A phenylalanine sits in a loop of our target, an Enterococcus PTS EIIA type-2 domain-containing protein, offering its aromatic ring to a binder. The same site includes a histidine, several charged residues and a stretch of hydrophobic side chains.

Target sequence: MFFDHQIVLLEKDSKTKEEAFRLLADELIKTHCVNDQFYQNIVQREETFPTGLKINGIGVAIPHTDSKFVLRSQVAFMSLASPLSFIEMGSQEKKIDVSLLFMLALKEPHEQLGMLQNLISMFQTPGVLEALSSVTTKEAYLSIIEKNGLQ

Our starting point is a three-helix minibinder of 67 residues: MTRLKYVLLAFAYVLYAADAGPGDLSGRMRFVDRELRGYNRRDRRRLRRIAETILRQAEEAARRAAQ

A model of the two together, with the target as the first chain:
């Protein structure tokens, strides 16, 4: 189960990627999903392997790090009131505006490919990213996740 | 296969190589090449190109951080 701790931060006004990452990582620490080294390694991993994706005009990032910092698999979600600049995944230096973050804590290395594929399939479903950008409650977020086959 | 799917798959294989394999570009690319053997020639060539781009960017980012 990847959403059972219901870590959902909505319409945050973070000024930097690092602030947004701190908020998400702190929730994962509080729920005992990750250890105290997780945050530092999320920040470092994003510098080395940027995760920004622009899909149908909406920017999403999927920050993650090595499974050795993870105690329980979990996905933490944040929507941003104002977008933050990320480097696009797989490009050399292309910057994109990101408004949605899915921080991935994946305990088993083999879970990474499956979870990434499931998330991308959801992101490409018409209307889903728009709906995620507009949710104002945890329950609305979790309903979208469940309707798209993620648990 | 769409461009986004190629990028995602290449990214996933790169991460796997970076966490499980050698720390240098040549070793990581050999790891990726082994993982791509199940794909047809067109997909393998495209995935490999994207994976190499990602790994070169990561090596450059690590070099800048060491300065």
């Amino acid at each position: 189960m990847f959403f059972d701790h219901q870590i959902v931060l909505l319409e945050k006004d973070s000024k930097t990627k690092e602030e947004a990452f701190r908020l998400l990582a702190d929730e994962l620490i509080k729920t005992h999903c990750v250890n105290d080294q997780f945050y530092q390694n999320i920040v470092q991993r994003e510098e080395t392997f940027p995760t920004g994706l622009k899909i149908n005009g909406i920017g999403v990032a999927i920050p993650h790090t090595d499974s050795k910092f993870v105690l329980r698999s979990q996905v933490a979600f944040m929507s941003l009131a104002s977008p933050l600049s990320f480097i696009e995944m797989g490009s050399q230096e292309k910057k994109i505006d990101v408004s949605l973050l899915f921080m991935l804590a994946l305990k088993e290395p083999h879970e990474q490919l499956g979870m990434l594929q499931n998330l991308i399939s959801m992101f490409q479903t018409p209307g889903v990213l728009e709906a995620l950008s507009s949710v104002t409650t945890k329950e609305a977020y979790l309903s979208i996740i469940e309707k798209n086959g993620l648990q | 296969m769409t461009r986004l799917k190629y990028v995602l798959l290449a990214f996933a294989y790169v991460l796997y190589a970076a966490d499980a394999g050698p720390g240098d570009l040549s070793g990581r690319m050999r790891f990726v090449d082994r993982e791509l053997r199940g794909y047809n020639r067109r997909d393998r060539r495209r995935l490999r190109r994207i994976a190499e781009t990602i790994l070169r960017q990561a090596e450059e980012a690590a070099r800048r951080a060491a300065q």

All structures and binding outcomes here are computed, not measured. Each mutant is built on the best binder so far, the template, and compared with it.

## L15K+I54F+Q57R

The binder's L15, in helix 1, rests against target F49 and H64. In helix 3, its I54 meets target F49 and G90, and its Q57 meets target Q92. Should we expect L15K+I54F+Q57R to leave binding intact, or change it?

Prediction: Change it, much for the worse. No reliable bound arrangement emerges. Burying a lysine or crowding target F49 could be responsible, but the three mutations cannot be separated.

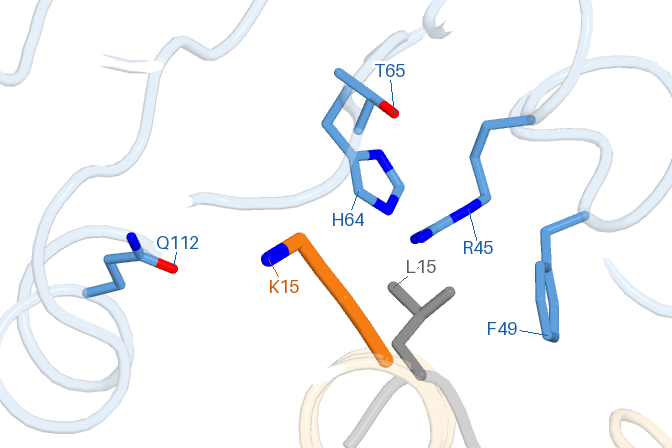
L15K near target F49 and H64, with the old side chain gray, the new one orange and target residues blue. Only one of the repeated predictions is pictured each time, with dashes for its possible hydrogen bonds; some don't hold up in repeat predictions, and the text doesn't count them.

## D19K

The binder's D19, in helix 1, forms a salt bridge with target R45 but lies against the negatively charged target D66. Does binding drop with D19K?

Prediction: Yes, it drops sharply, leaving no convincing complex. Lysine might suit target D66, but it probably trades attraction to target R45 for repulsion.

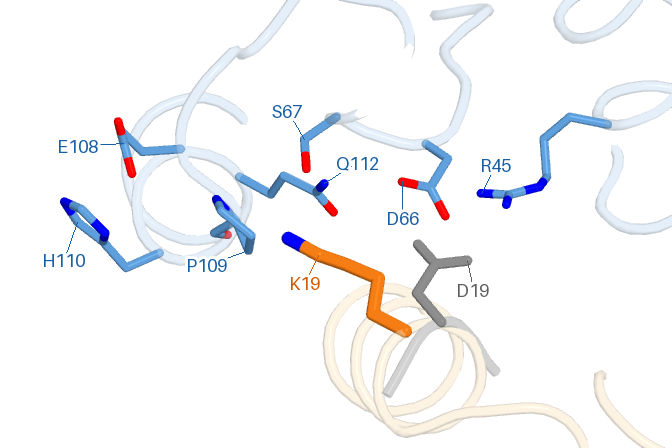
D19K overlaid on the template's pose, near target R45, D66 and S67.

## Y6K+R28M+I54L

The binder's Y6 (helix 1) and R28 (helix 2) make no lasting target contact, while its I54 touches target F49 and G90. Would you expect Y6K+R28M+I54L to help the binder engage?

Prediction: No, it should hinder engagement badly. The binder's placement becomes uncertain. Leucine may fit target F49 poorly, or the other mutations may disturb the binder's own fold.

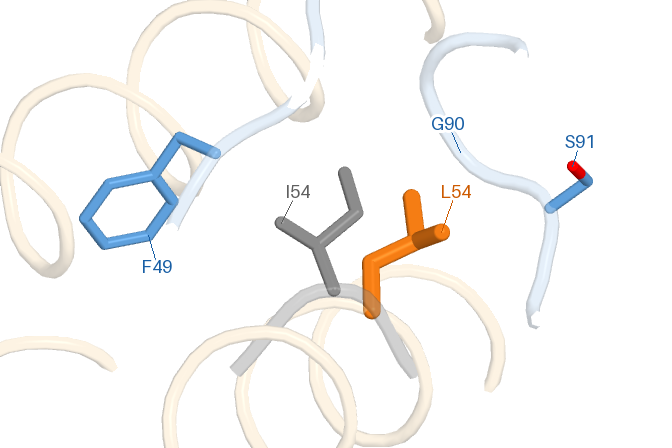
I54L overlaid on the template's pose, beside target F49, G90 and S91.

## L8W

The binder's L8, in helix 1, touches only target I120. Will L8W leave binding intact, or change it?

Prediction: Change it, much for the better. Tryptophan keeps that contact, reaches target L53, I62, M89, L116 and F123, and hydrogen-bonds to the backbone of target L116. It seems to fill a hydrophobic pocket that leucine only grazed. This mutant becomes the template.

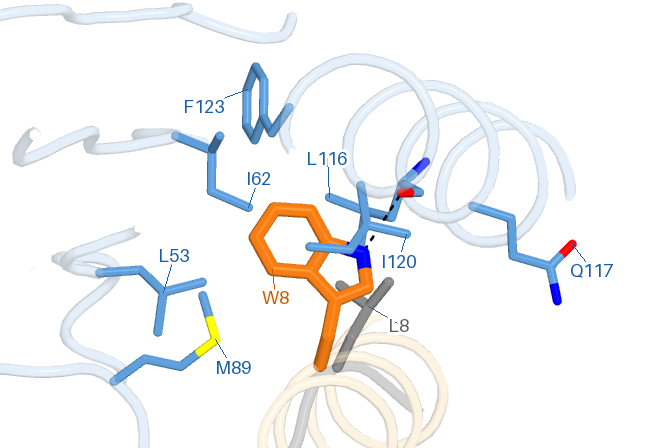
L8W among target L53, I62, M89, L116, I120 and F123.

## Y13I

The binder's Y13, in helix 1, leans on target L113. Judge Y13I: does binding drop?

Prediction: Yes, steeply. Isoleucine hardly reaches target L113, and binder D19 and A20 lose contact with target P109. The shorter, branched side chain probably cannot span the gap as the ring does.

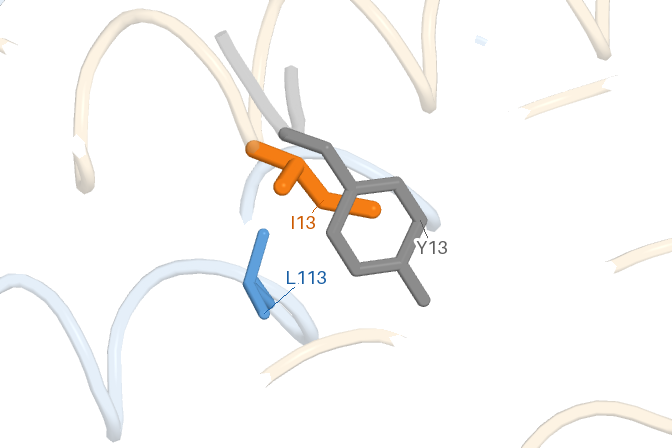
Y13I beside target L113.

## A20L

Farther along helix 1, the binder's A20 sits against target P109. Would A20L help engagement?

Prediction: No, it should hinder it. Leucine still touches target P109, so the added bulk finds no new partner. The contacts alone don't explain the decline.

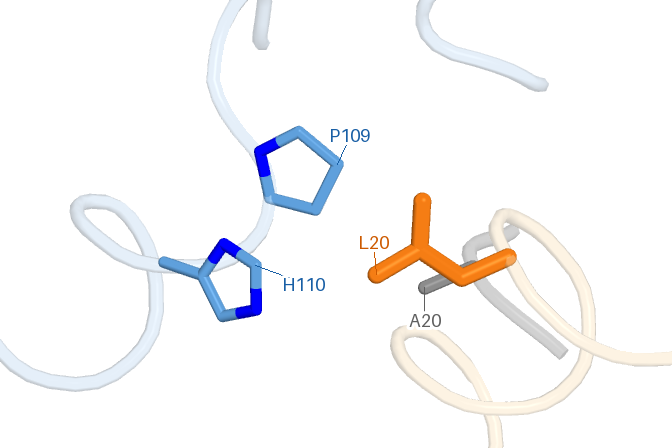
A20L beside target P109 and H110.

## W8M+A18F+A61Y

The binder's W8 fills the hydrophobic pocket, its A18 just brushes target R45, F49 and D66, and its A61, in helix 3, meets target T48. Does W8M+A18F+A61Y leave binding intact, or change it?

Prediction: Leave it roughly intact. Methionine keeps most pocket contacts but loses target F123 and the hydrogen bond. Binder F18 meets target F49, and binder Y61 hydrogen-bonds to target E47. Gains and losses may cancel, and the template stays.

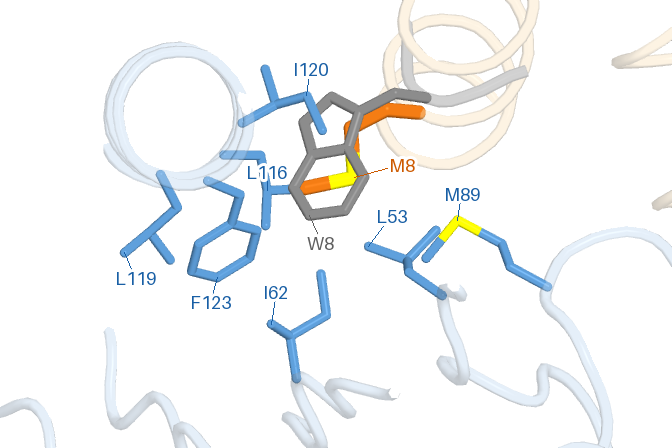
W8M among target L53, I62, M89, L116, I120 and F123.

## V14T+L15T+Q57I

The binder's V14, L15 and Q57 touch target F49, H64 and Q92, respectively. Does binding drop with V14T+L15T+Q57I?

Prediction: Yes, it falls a long way, with no dependable pose. Two neighboring threonines may make helix 1 too polar or less stable in this template, though no single mutation can be blamed.

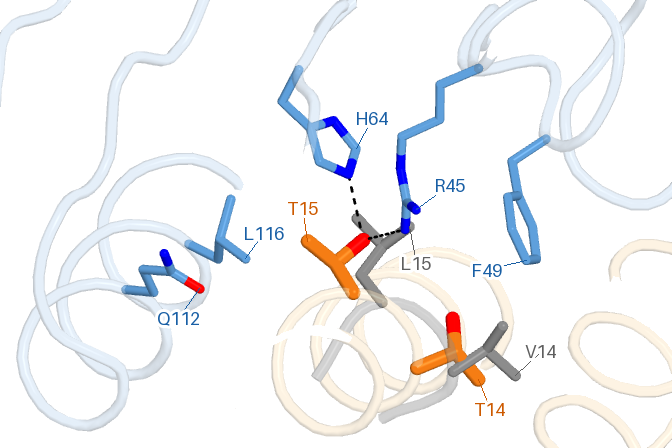
L15T and V14T near target R45, F49 and H64.

## W8M+L15T+Q57I

Again, binder W8 occupies the pocket, while binder L15 and Q57 meet target H64 and Q92. Would you expect W8M+L15T+Q57I to help?

Prediction: Yes, it should help, and it becomes the template. Binder M8 touches target L53, I120 and F123, binder T15 spans target F49 and H64, and binder I57 meets target S91 and Q92. Flexible methionine may let the other two settle in. The previous mutant shares those two but also carries V14T, so the credit remains unassigned.

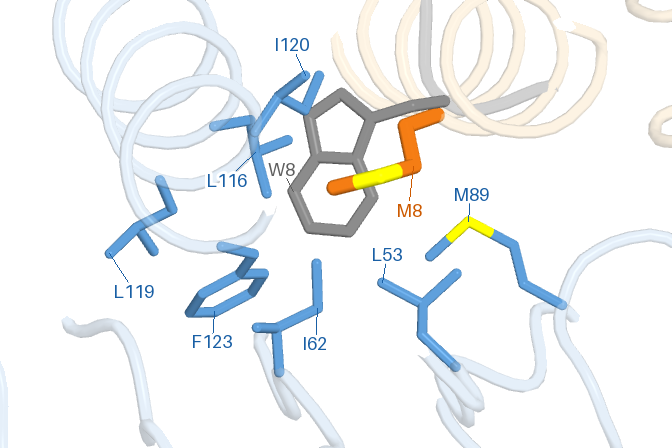
W8M with target L53, I120, F123 and their neighbors.

## T15Y+D19N+R64N

Binder T15 lies against target F49 and H64. Binder D19 now hydrogen-bonds to the side chain and backbone of target S67, while binder R64, in helix 3, skims target Q92. Should T15Y+D19N+R64N preserve binding, or change it?

Prediction: Change it, greatly for the worse. No clear docking position remains. Tyrosine may be too large here, and asparagine removes a charge that could strengthen those hydrogen bonds.

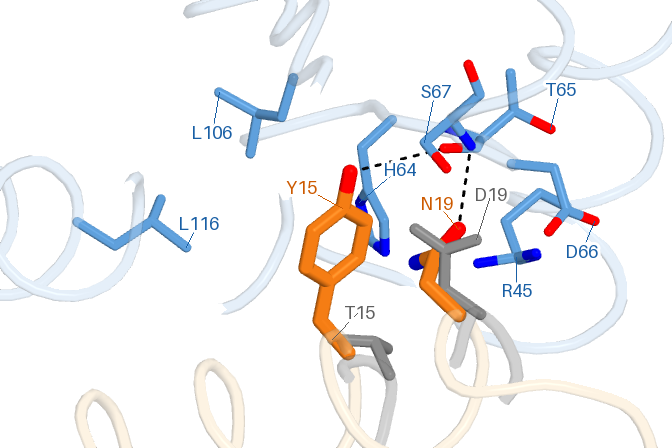
D19N and T15Y near target R45, H64, D66 and S67.

## R28F

From helix 2, the binder's R28 makes only glancing contact with target F49. Judge R28F: does binding drop?

Prediction: Yes, dramatically, and the complex becomes ill-defined. So faint a contact doesn't explain this. Arginine may instead support the binder's fold or charge balance.

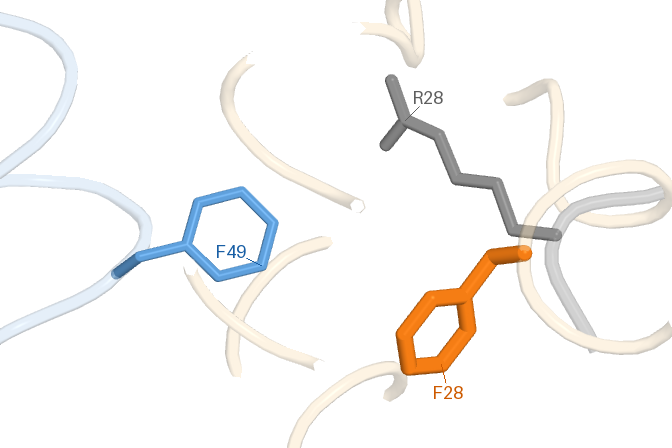
R28F overlaid on the template's pose, near target F49.

## V14I+A18F+D19Q

Binder V14 and A18 both touch target F49, and binder D19 sits against target D66, S67 and P109. Would V14I+A18F+D19Q improve engagement?

Prediction: No, it should hinder it severely. Binder F18 reaches target R45 and F49, but binder I14 scarcely meets that ring. Glutamine keeps the backbone hydrogen bond to target S67 and loses the side-chain one. Together, three larger residues may overcrowd this face.

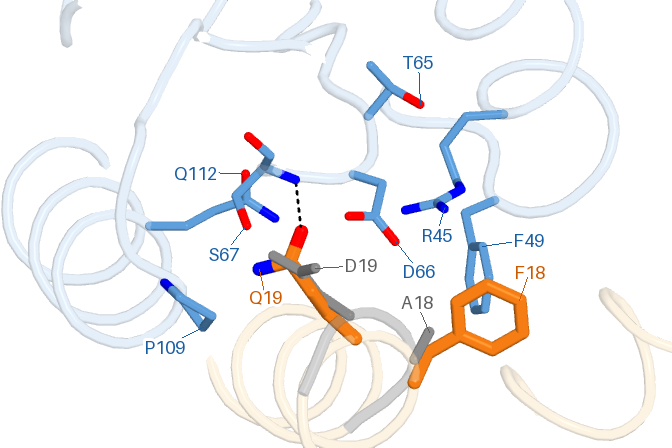
D19Q and A18F near target R45, F49, D66 and S67.

## D19P

The template still has D19 hydrogen-bonded to target S67. Will D19P leave binding intact, or change it?

Prediction: Change it, for the worse. Proline makes no lasting target contact, and binder M8, A12 and A20 lose target F123, L116 and P109, respectively. Its ring cannot replace aspartate's hydrogen bonds and may distort the helix.

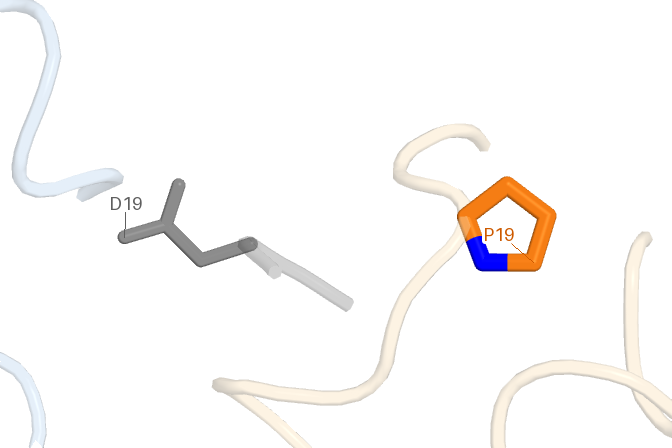
D19P with the template overlaid on the mutant's pose and no target residue close enough to draw.

## Y13E+V14I+Y16K

In helix 1, binder Y13 and Y16 share target L113, with the latter also touching target P109. Binder V14 meets target F49. Does binding drop with Y13E+V14I+Y16K?

Prediction: Yes, it plunges, and no trustworthy pose is found. Charged side chains are probably poor substitutes for rings over this nonpolar patch, and V14I may contribute.

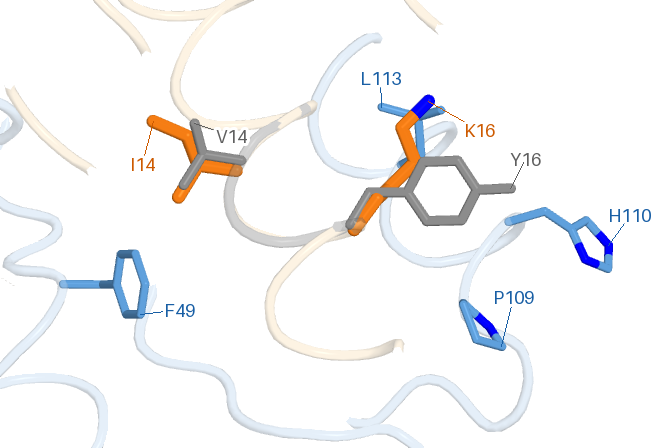
Y16K and V14I overlaid on the template's pose, near target F49, P109, H110 and L113.

## V14T+A20L+F31V

Binder V14 touches target F49 and binder A20 touches target P109, while binder F31, in helix 2, has no consistent target partner. Would you expect V14T+A20L+F31V to help?

Prediction: Yes, it should help, making this the new template. Binder T14 eases away from target F49, binder L20 stays on target P109, and binder V31 remains off the interface. Nearby, binder F11 regains target P50, and binder T15 gains a hydrogen bond to target H64. Since A20L alone scores as a setback in an earlier template, context seems to matter, perhaps through a small shift of helix 1.

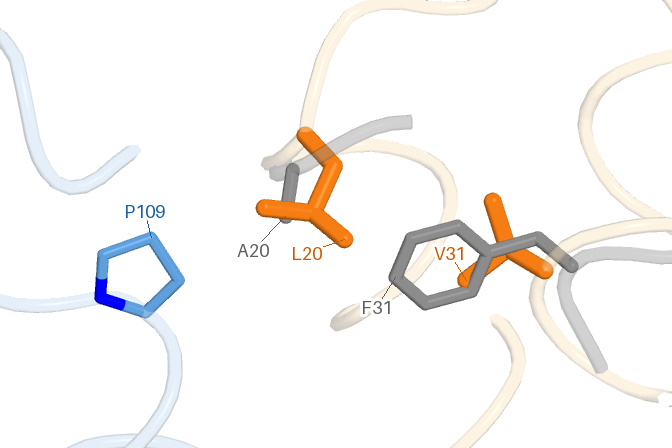
A20L and F31V, shown with target P109.

## M8L+T14I+Y16R

Binder M8 contacts target L53, I120 and Q124, binder T14 grazes target F49, and binder Y16 covers target P109, H110 and L113. Should M8L+T14I+Y16R leave binding intact, or change it?

Prediction: Change it, much for the worse. The binder finds no well-defined position. Leucine may reach less of the pocket, and arginine may replace the ring poorly, but neither effect is isolated.

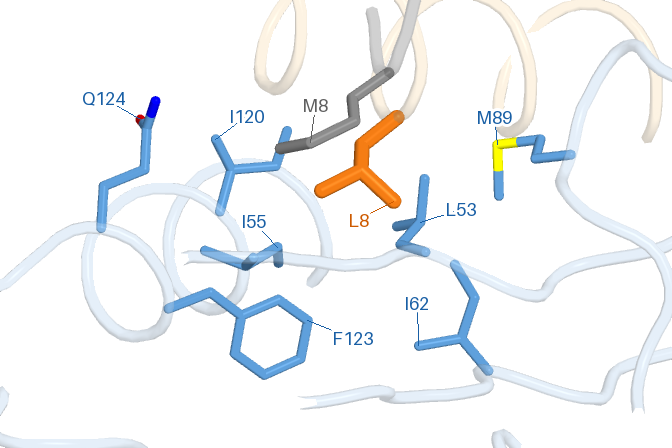
M8L near target L53, I120, F123 and Q124.

## What this target wants

The best design carries L8M+V14T+L15T+A20L+F31V+Q57I. It is predicted to bind far better than the starting design, with a confidently modelled interface.

Final sequence: MTRLKYVMLAFAYTTYAADLGPGDLSGRMRVVDRELRGYNRRDRRRLRRIAETILRIAEEAARRAAQ

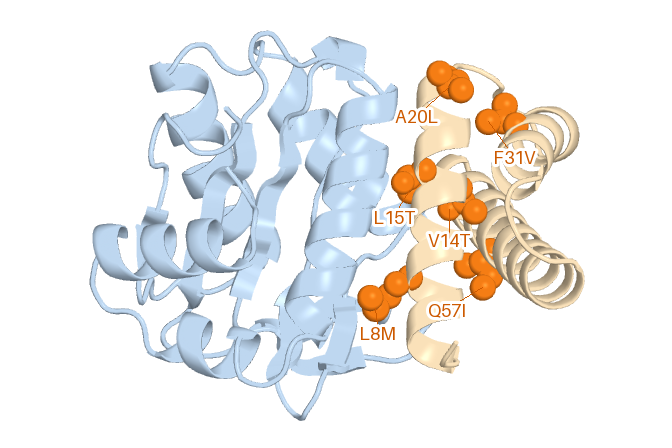
The final complex, with the target pale blue, the binder pale orange and side chains that differ from the start as orange spheres.

The predictions favor a binder that surrounds target F49 with mostly nonpolar side chains, here the binder's F11, A18, I54, L55 and A58. At binder position 8, they favor a hydrophobic residue with reach, tryptophan or methionine, for the pocket around target L53 and I120.

They also favor keeping binder Y13 and Y16 over target L113 and P109, and binder D19 for hydrogen bonding to target S67. In combination with other mutations, threonine at binder position 15 suits target H64, and isoleucine at 57 suits target S91 and Q92.

On the binder, the predictions discourage replacing D19, R28 or either of those tyrosines. Lysine or tyrosine at 15, isoleucine at 14 and substitutions at 54 also look risky, though they appear only alongside other mutations. Threonine at 14 and leucine at 20 seem to depend on the surrounding sequence, so judge them in context.